# Fitting a helical minibinder to RdoA

This site on RdoA, a Ser/Thr protein kinase from Nocardiopsis, mixes aromatic rings with charged side chains. A binder has to cover the greasy surfaces while leaving each charge access to water or a polar partner. All structures and binding outcomes here come from computation, and none from experiment.

Target sequence: MSLRLPKLDPLNGVAGYIRQASLDRPETAFLRARLDELRDDYARLRFALPLGPVHGDAHRKNIVRDCHGDPVVLDLERFSIGPREWDLVVAAVYQRVGWYTSAEYEAFTAAYEWDVRTWSGYETLAAVRELRMTAWLCARTGREPRLLPEARLRIASLKRPETPKHWQPGT

Starting binder, 65 residues: MPKRNFELTTAADEALFEEILRALDEGRDDLAYMARLLKLLDRLPPKYADDFVSYFNAFLAEKRQ

Predicted structure:
Amino acid sequence: MSLRLPKLDPLNGVAGYIRQASLDRPETAFLRARLDELRDDYARLRFALPLGPVHGDAHRKNIVRDCHGDPVVLDLERFSIGPREWDLVVAAVYQRVGWYTSAEYEAFTAAYEWDVRTWSGYETLAAVRELRMTAWLCARTGREPRLLPEARLRIASLKRPETPKHWQPGT
Amino acid sequence: MPKRNFELTTAADEALFEEILRALDEGRDDLAYMARLLKLLDRLPPKYADDFVSYFNAFLAEKRQ
Repeated sequence: MSLRLPKLDPLNGVAGYIRQASLDRPETAFLRARLDELRDDYARLRFALPLGPVHGDAHRKNIVRDCHGDPVVLDLERFSIGPREWDLVVAAVYQRVGWYTSAEYEAFTAAYEWDVRTWSGYETLAAVRELRMTAWLCARTGREPRLLPEARLRIASLKRPETPKHWQPGT
Repeated sequence: MPKRNFELTTAADEALFEEILRALDEGRDDLAYMARLLKLLDRLPPKYADDFVSYFNAFLAEKRQ
């Protein structure tokens, strides 16, 4: 019964995004190496919360809109059984890259009553999310070369995690 | 409202189901609302997961019309 939901794999498709990207060889090599590192790190995570249903892309608005502009909020293909920390990390990473304010994130943690950033696996899972967000944007650079400066900014920020991040949404 | 084709065994399960639907119907675009929705979903018993997901997706699809 619960086995009908897919198992969460947050790095699924990331290799494909990297292949689709219009990047130079050093950039591509970095992303592939990072993917390999994070696959291993993710496999070793010890989650603090029991396994359960995860949305997989829980943020304030879905990005997909139909021809009338209406949002698609909950998608069956995005619900899975997996670590519930994944949905919490989305909000934390959005704050970390400048898409949410500190006050917005504090409201989130107050309402949820736990801050995923206090969990020992947070940095690994945040890195997984940031790699996914970077690779997804990179995959679009072939069709939309104007995204290349932002894609490169994200790659640079993955190399220097202590540098403040101010990412642009992939418009 | 989509037809519900599964059975909930306890009053607590019925109350949770209705609470999740009310939250989805409100559709507020703020992080505190999203955190409460995630907390409600954390309470979802695994044995209902597929049925809830199918119902929620159908509910949201109808709301978009």

The binder's second helix lies against target F108 and Y112, while its third reaches target F79 and the N-terminal segment. Each round swaps binder residues in the parent, the best design so far, and is judged against that parent.

## Helix 2 and the aromatic patch

Q: Binder L38 sits against target D87, F108 and Y112, and L41, a turn along helix 2, meets target F79. What does L38M+L41M do?

A: Predicted affinity is about the same, and the parent stays. M38 adds target L88 to its contacts and M41 adds target P53. Flexible methionine seems to be an even trade for leucine.

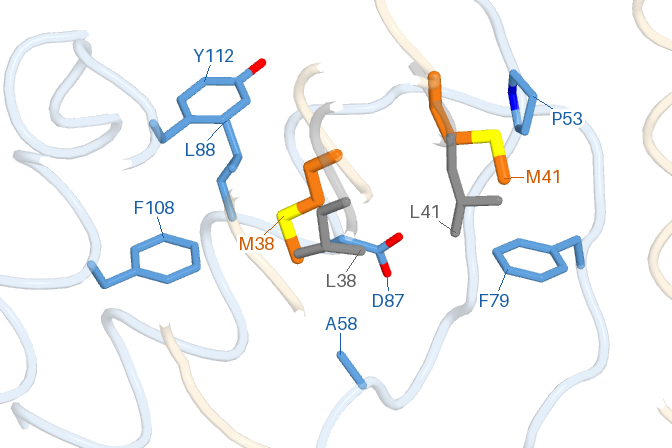
L38M+L41M near target F79, F108 and Y112, with old side chains gray, new ones orange and target residues blue. Dashes in these pictures mark polar contacts in a single prediction; the text follows the consensus of the predictions, so the two can differ.

Q: Binder A35, in helix 2, nestles against target F108, A111 and Y112. D50, in helix 3, forms a salt bridge with target R4 and hydrogen bonds to the backbone of R4 and L5. How does A35L+D50V fare?

A: Predicted affinity decreases. The binder docks differently, with L35 touching only target F108 and V50 resting on target L3. Valine cannot make aspartate's polar bonds and leucine may crowd the patch, so either swap could be responsible.

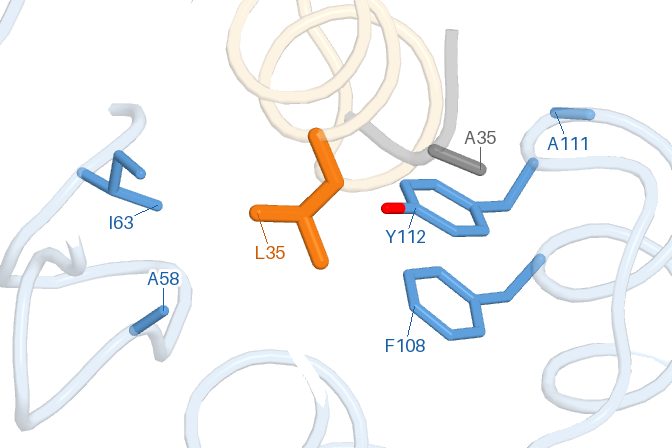
A35L beside target F108, A111 and Y112.

Q: What about A35I+D51E, which changes the same alanine along with a helix 3 aspartate that has no stable target contact?

A: The pair is predicted to be harmful. The binder shifts, and I35 keeps target F108 and A111 but loses Y112. Since E51 also stays clear of the target, the bulkier, branched isoleucine is the likelier cause.

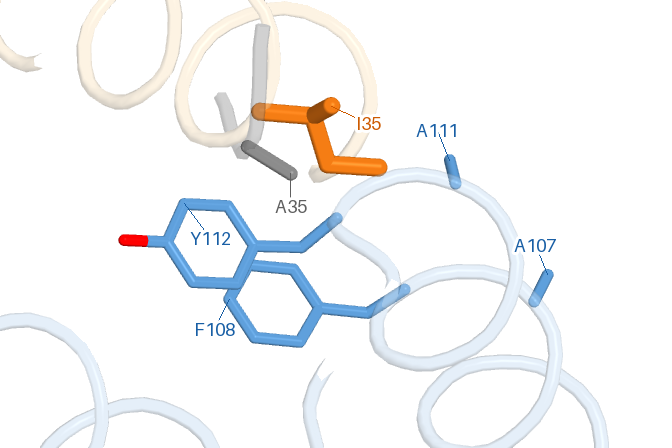
A35I with target A107, F108, A111 and Y112.

Q: What happens with L38M alone, at the leucine facing target D87, F108 and Y112?

A: Predicted affinity barely moves, so the parent remains. M38 adds packing with target L88 and a backbone hydrogen bond to target R84, while binder L41 trades target F79 for P53. Extra contacts do not necessarily improve a design.

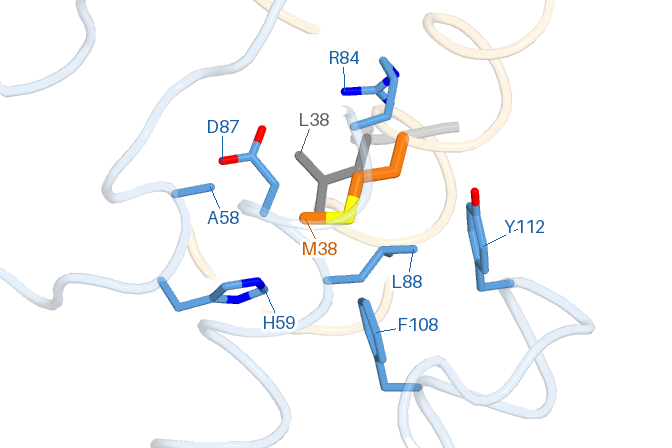
L38M among target R84, D87, L88, F108 and Y112.

Q: Binder L31, early in helix 2, touches target Y100, E104 and F108, and L41 leans on target F79. How does L31P+L41R compare?

A: It is predicted to be harmless, but is not kept. P31 holds the same partners. R41 forms a salt bridge with target D87 and a hydrogen bond to the backbone of target P53, yet lies near target R84, whose positive charge may offset those gains.

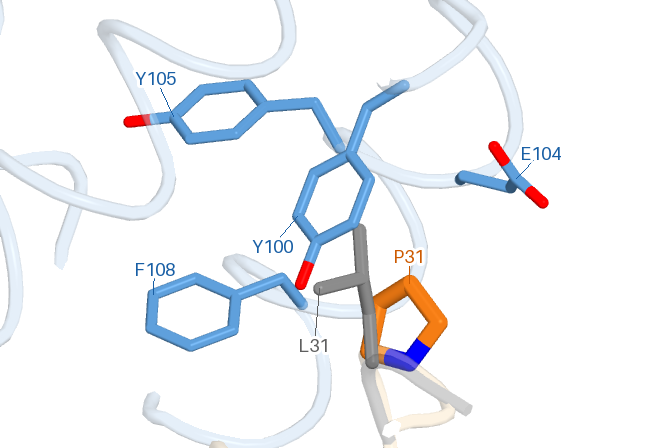
L31P beside target Y100, E104 and F108.

Q: L38F+A49G changes the leucine against target D87, F108 and Y112, plus a helix 3 alanine that grazes target L5. What follows?

A: Predicted affinity increases, making this the new parent. F38 keeps the old partners and adds target A58 and L88, while G49 only brushes target L5 and I81. A rigid ring plausibly fills this aromatic hollow better than leucine or methionine, though the glycine could also contribute.

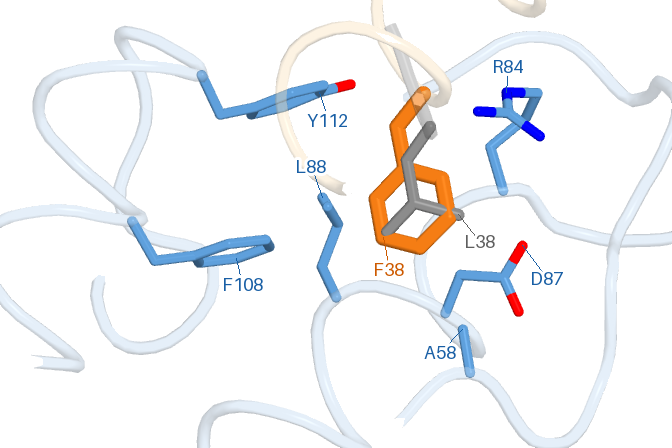
L38F among target A58, D87, L88, F108 and Y112.

## Helix 3 and the target's F79 region

Q: Binder R64, at the end of helix 3, makes a salt bridge with target E77 and a hydrogen bond to its backbone. What does R64K do?

A: Predicted affinity is essentially unchanged, and arginine stays. K64 hardly reaches E77, which suggests that these bonds at the binder's tip are worth little.

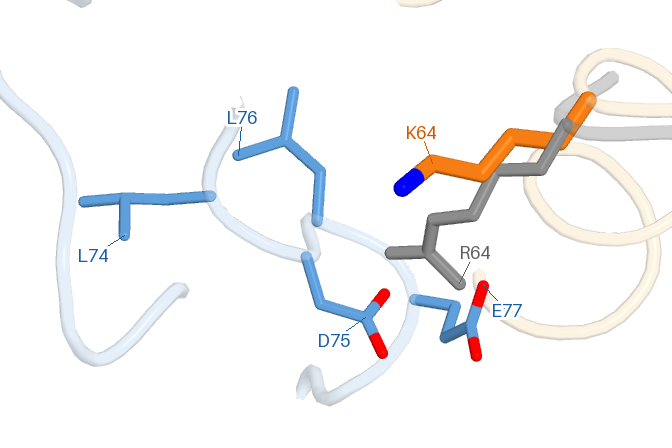
R64K near target D75, L76 and E77.

Q: Binder F56, also in helix 3, rests against target F79. How does F56Q fare?

A: Predicted affinity is far lower. Q56 merely skims target L76, and the binder shifts, pulling its L24 off target F79 and its D29 off target R60 and K61. A polar amide is probably a poor substitute for ring-against-ring packing.

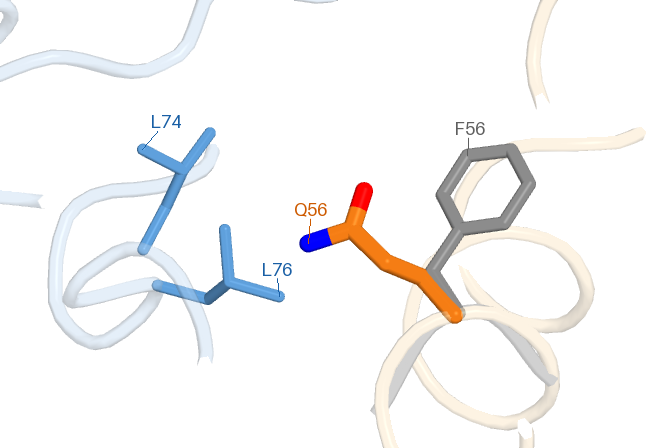
F56Q near target L74 and L76, with the old binder superimposed on the new pose.

## Along helix 2 and its neighbors

Q: Binder L31 still touches target Y100, E104 and F108. What is the effect of L31A?

A: The swap is predicted to be helpful and joins the parent. A31 keeps all three partners as the binder shifts. Binder F38 gains target H55 and R64 gains target K61, although binder D29 and M34 lose contacts. A small, helix-friendly side chain may let the helix settle more comfortably.

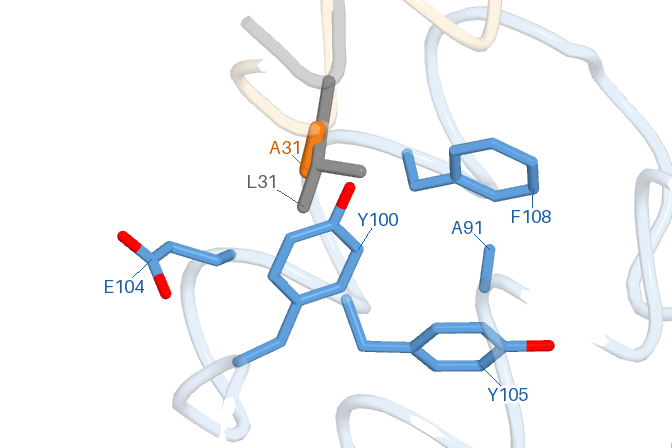
L31A beside target Y100, E104 and F108.

Q: Binder L24, in helix 1, contacts target F79, while S54, in helix 3, lightly brushes target L5. What comes of L24H+S54D?

A: Predicted affinity decreases sharply. H24 has no lasting contact, D54 still only brushes L5, and in the shifted complex binder L41 also leaves target F79. Losing hydrophobic cover on that ring is a plausible cause, but the added charge may share the blame.

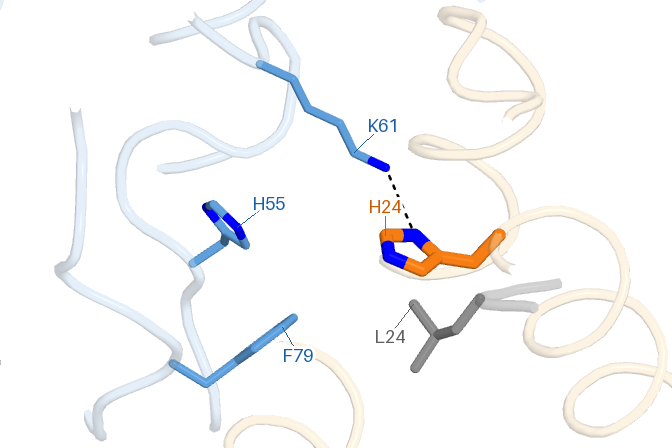
L24H with target H55, K61 and F79.

Q: Binder R28 lies in a loop with no regular target partner, and A35 faces target F108, A111 and Y112. How does R28L+A35F turn out?

A: Predicted affinity is much lower. L28 remains unengaged, while F35 reaches target L88 and A91 as well as F108 and Y112. The binder moves, taking its A31 away from target Y100 and E104 and its F38 away from target H55. The new ring may be levering the helix out of place.

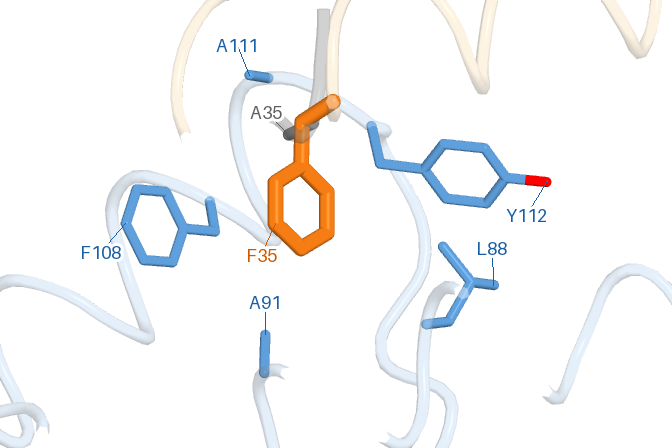
A35F among target L88, A91, F108 and Y112.

Q: Binder L37, in helix 2, makes only glancing contact with target H55. What does L37V do?

A: It is predicted to be harmful. V37 has no consistent contact, binder F38 loses target H55, and binder R64 loses target K61. Valine is shorter and less suited to helices, so it may support its neighbors less well.

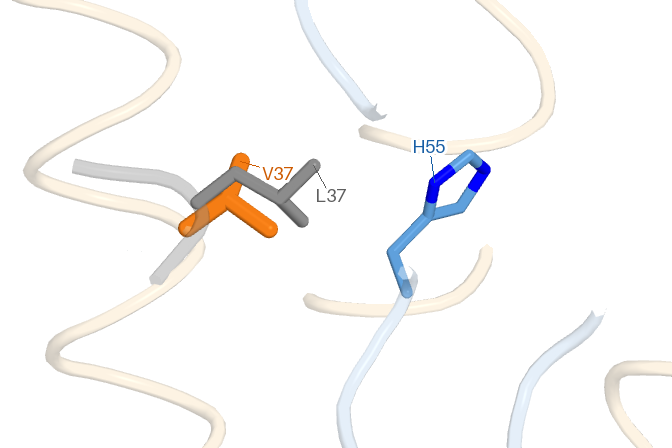
L37V near target H55.

Q: Binder A35 sits against target F108, A111 and Y112, and G49 just reaches target I81. What about A35G+G49A?

A: Predicted affinity is higher, and both swaps carry forward. G35 only grazes the alanine's three partners, binder M34 gains target F108, and the restored A49 meets target P53. Glycine may give the target's rings room while alanine steadies helix 3, but the two effects cannot be separated.

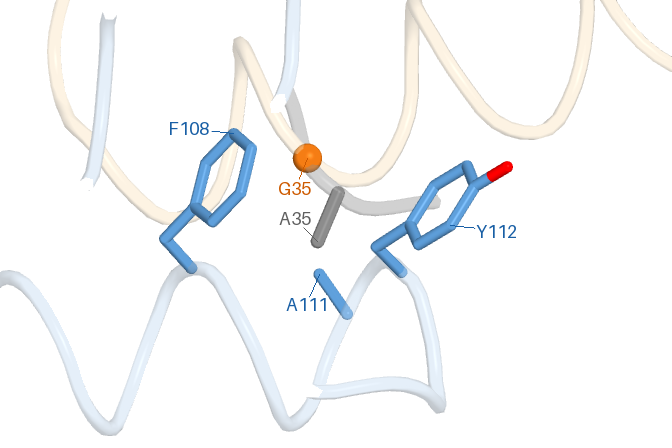
A35G facing target F108, A111 and Y112.

Q: Binder F38 now contacts target H55, D87, F108 and Y112, while R64 skims target R60 and N62. How does F38Y+R64Y compare?

A: Predicted affinity holds about level, and the parent is retained. Y38 keeps the same four partners, suggesting that the ring matters more than the hydroxyl. Y64 settles against target R60 and I63 with no evident benefit.

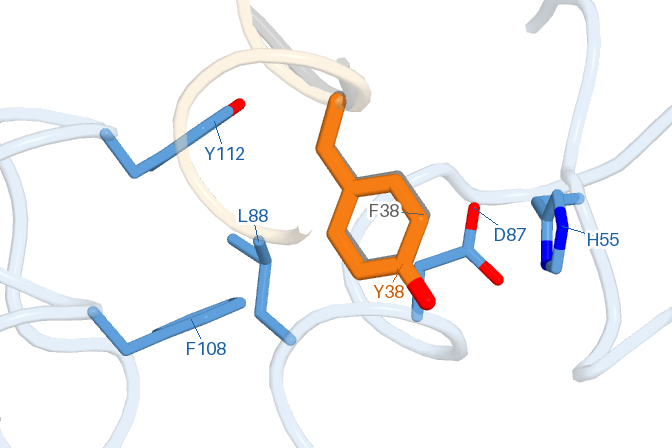
F38Y among target H55, D87, F108 and Y112.

Q: Binder G35 grazes target F108, A111 and Y112. K39, a turn away, lies on target Y112, hydrogen bonds to its backbone and forms a salt bridge with target E113. What does G35M+K39Q do?

A: The pair is predicted to be very harmful. The binder adopts another pose, with M35 against target D87, L88 and Y112. Q39 still touches and hydrogen bonds to Y112, but the salt bridge is gone. Added bulk, lost charge or both could explain the result.

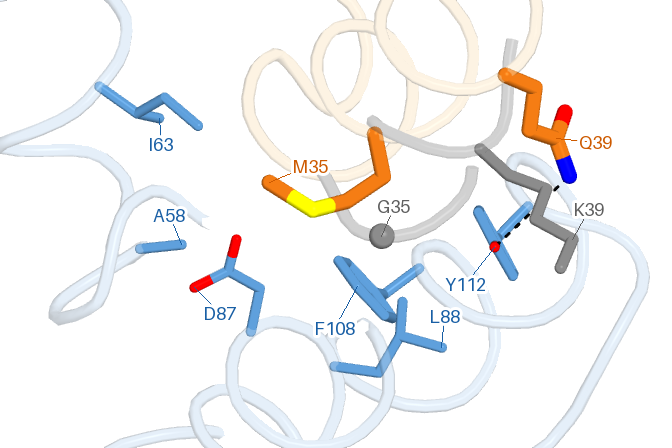
G35M+K39Q near target D87, L88 and Y112, with the old binder superimposed on the new pose.

Q: What happens with L37N, at the binder leucine that sits on the fringe of target H55?

A: Predicted affinity decreases. N37 finds no stable partner, binder F38 loses target H55, L41 loses target F79, and K39 loses its bond to the backbone of target Y112. Like valine, asparagine forms helices less readily than leucine, which suggests a structural role for this position.

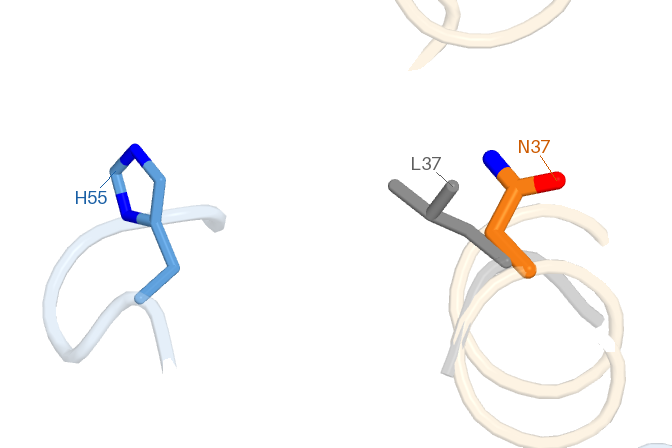
L37N near target H55.

## The whole interface

The best design comes from round 13. It differs from the start by L31A+A35G+L38F, its predicted affinity is far higher, and its interface is modelled with confidence.

Final sequence: MPKRNFELTTAADEALFEEILRALDEGRDDAAYMGRLFKLLDRLPPKYADDFVSYFNAFLAEKRQ

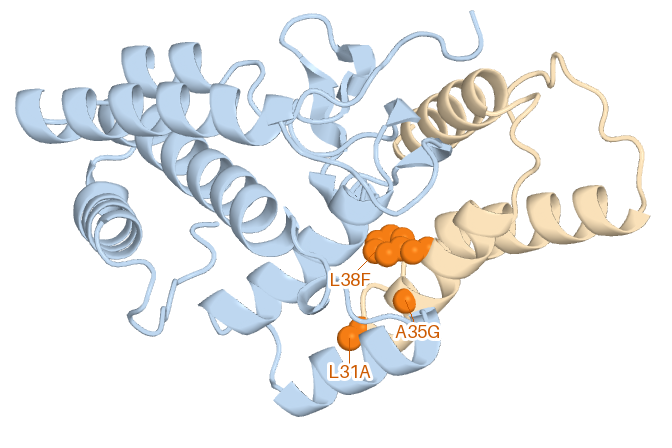
The final complex, with the target pale blue, the binder pale orange and side chains that differ from the start as orange spheres.

The predictions favor a second helix with small residues at binder positions 31 and 35, followed by phenylalanine or tyrosine at 38 to meet target H55, D87, F108 and Y112. Only alanine at 31 shows its benefit in a single swap. Every design with a residue larger than alanine at 35 has lower predicted affinity, though each carries a second change.

Around target F79, the models favor hydrophobic cover from binder F56, joined by L24, L41, V53 and L60. They also retain salt bridges from binder D29, K39, D42 and D50 to target K61, E113, R84 and R4, respectively, although no round tests these individually. The changes they argue against are bulk at binder position 35, polar replacements for the side chains covering target F79, and weaker helix formers in place of binder L37.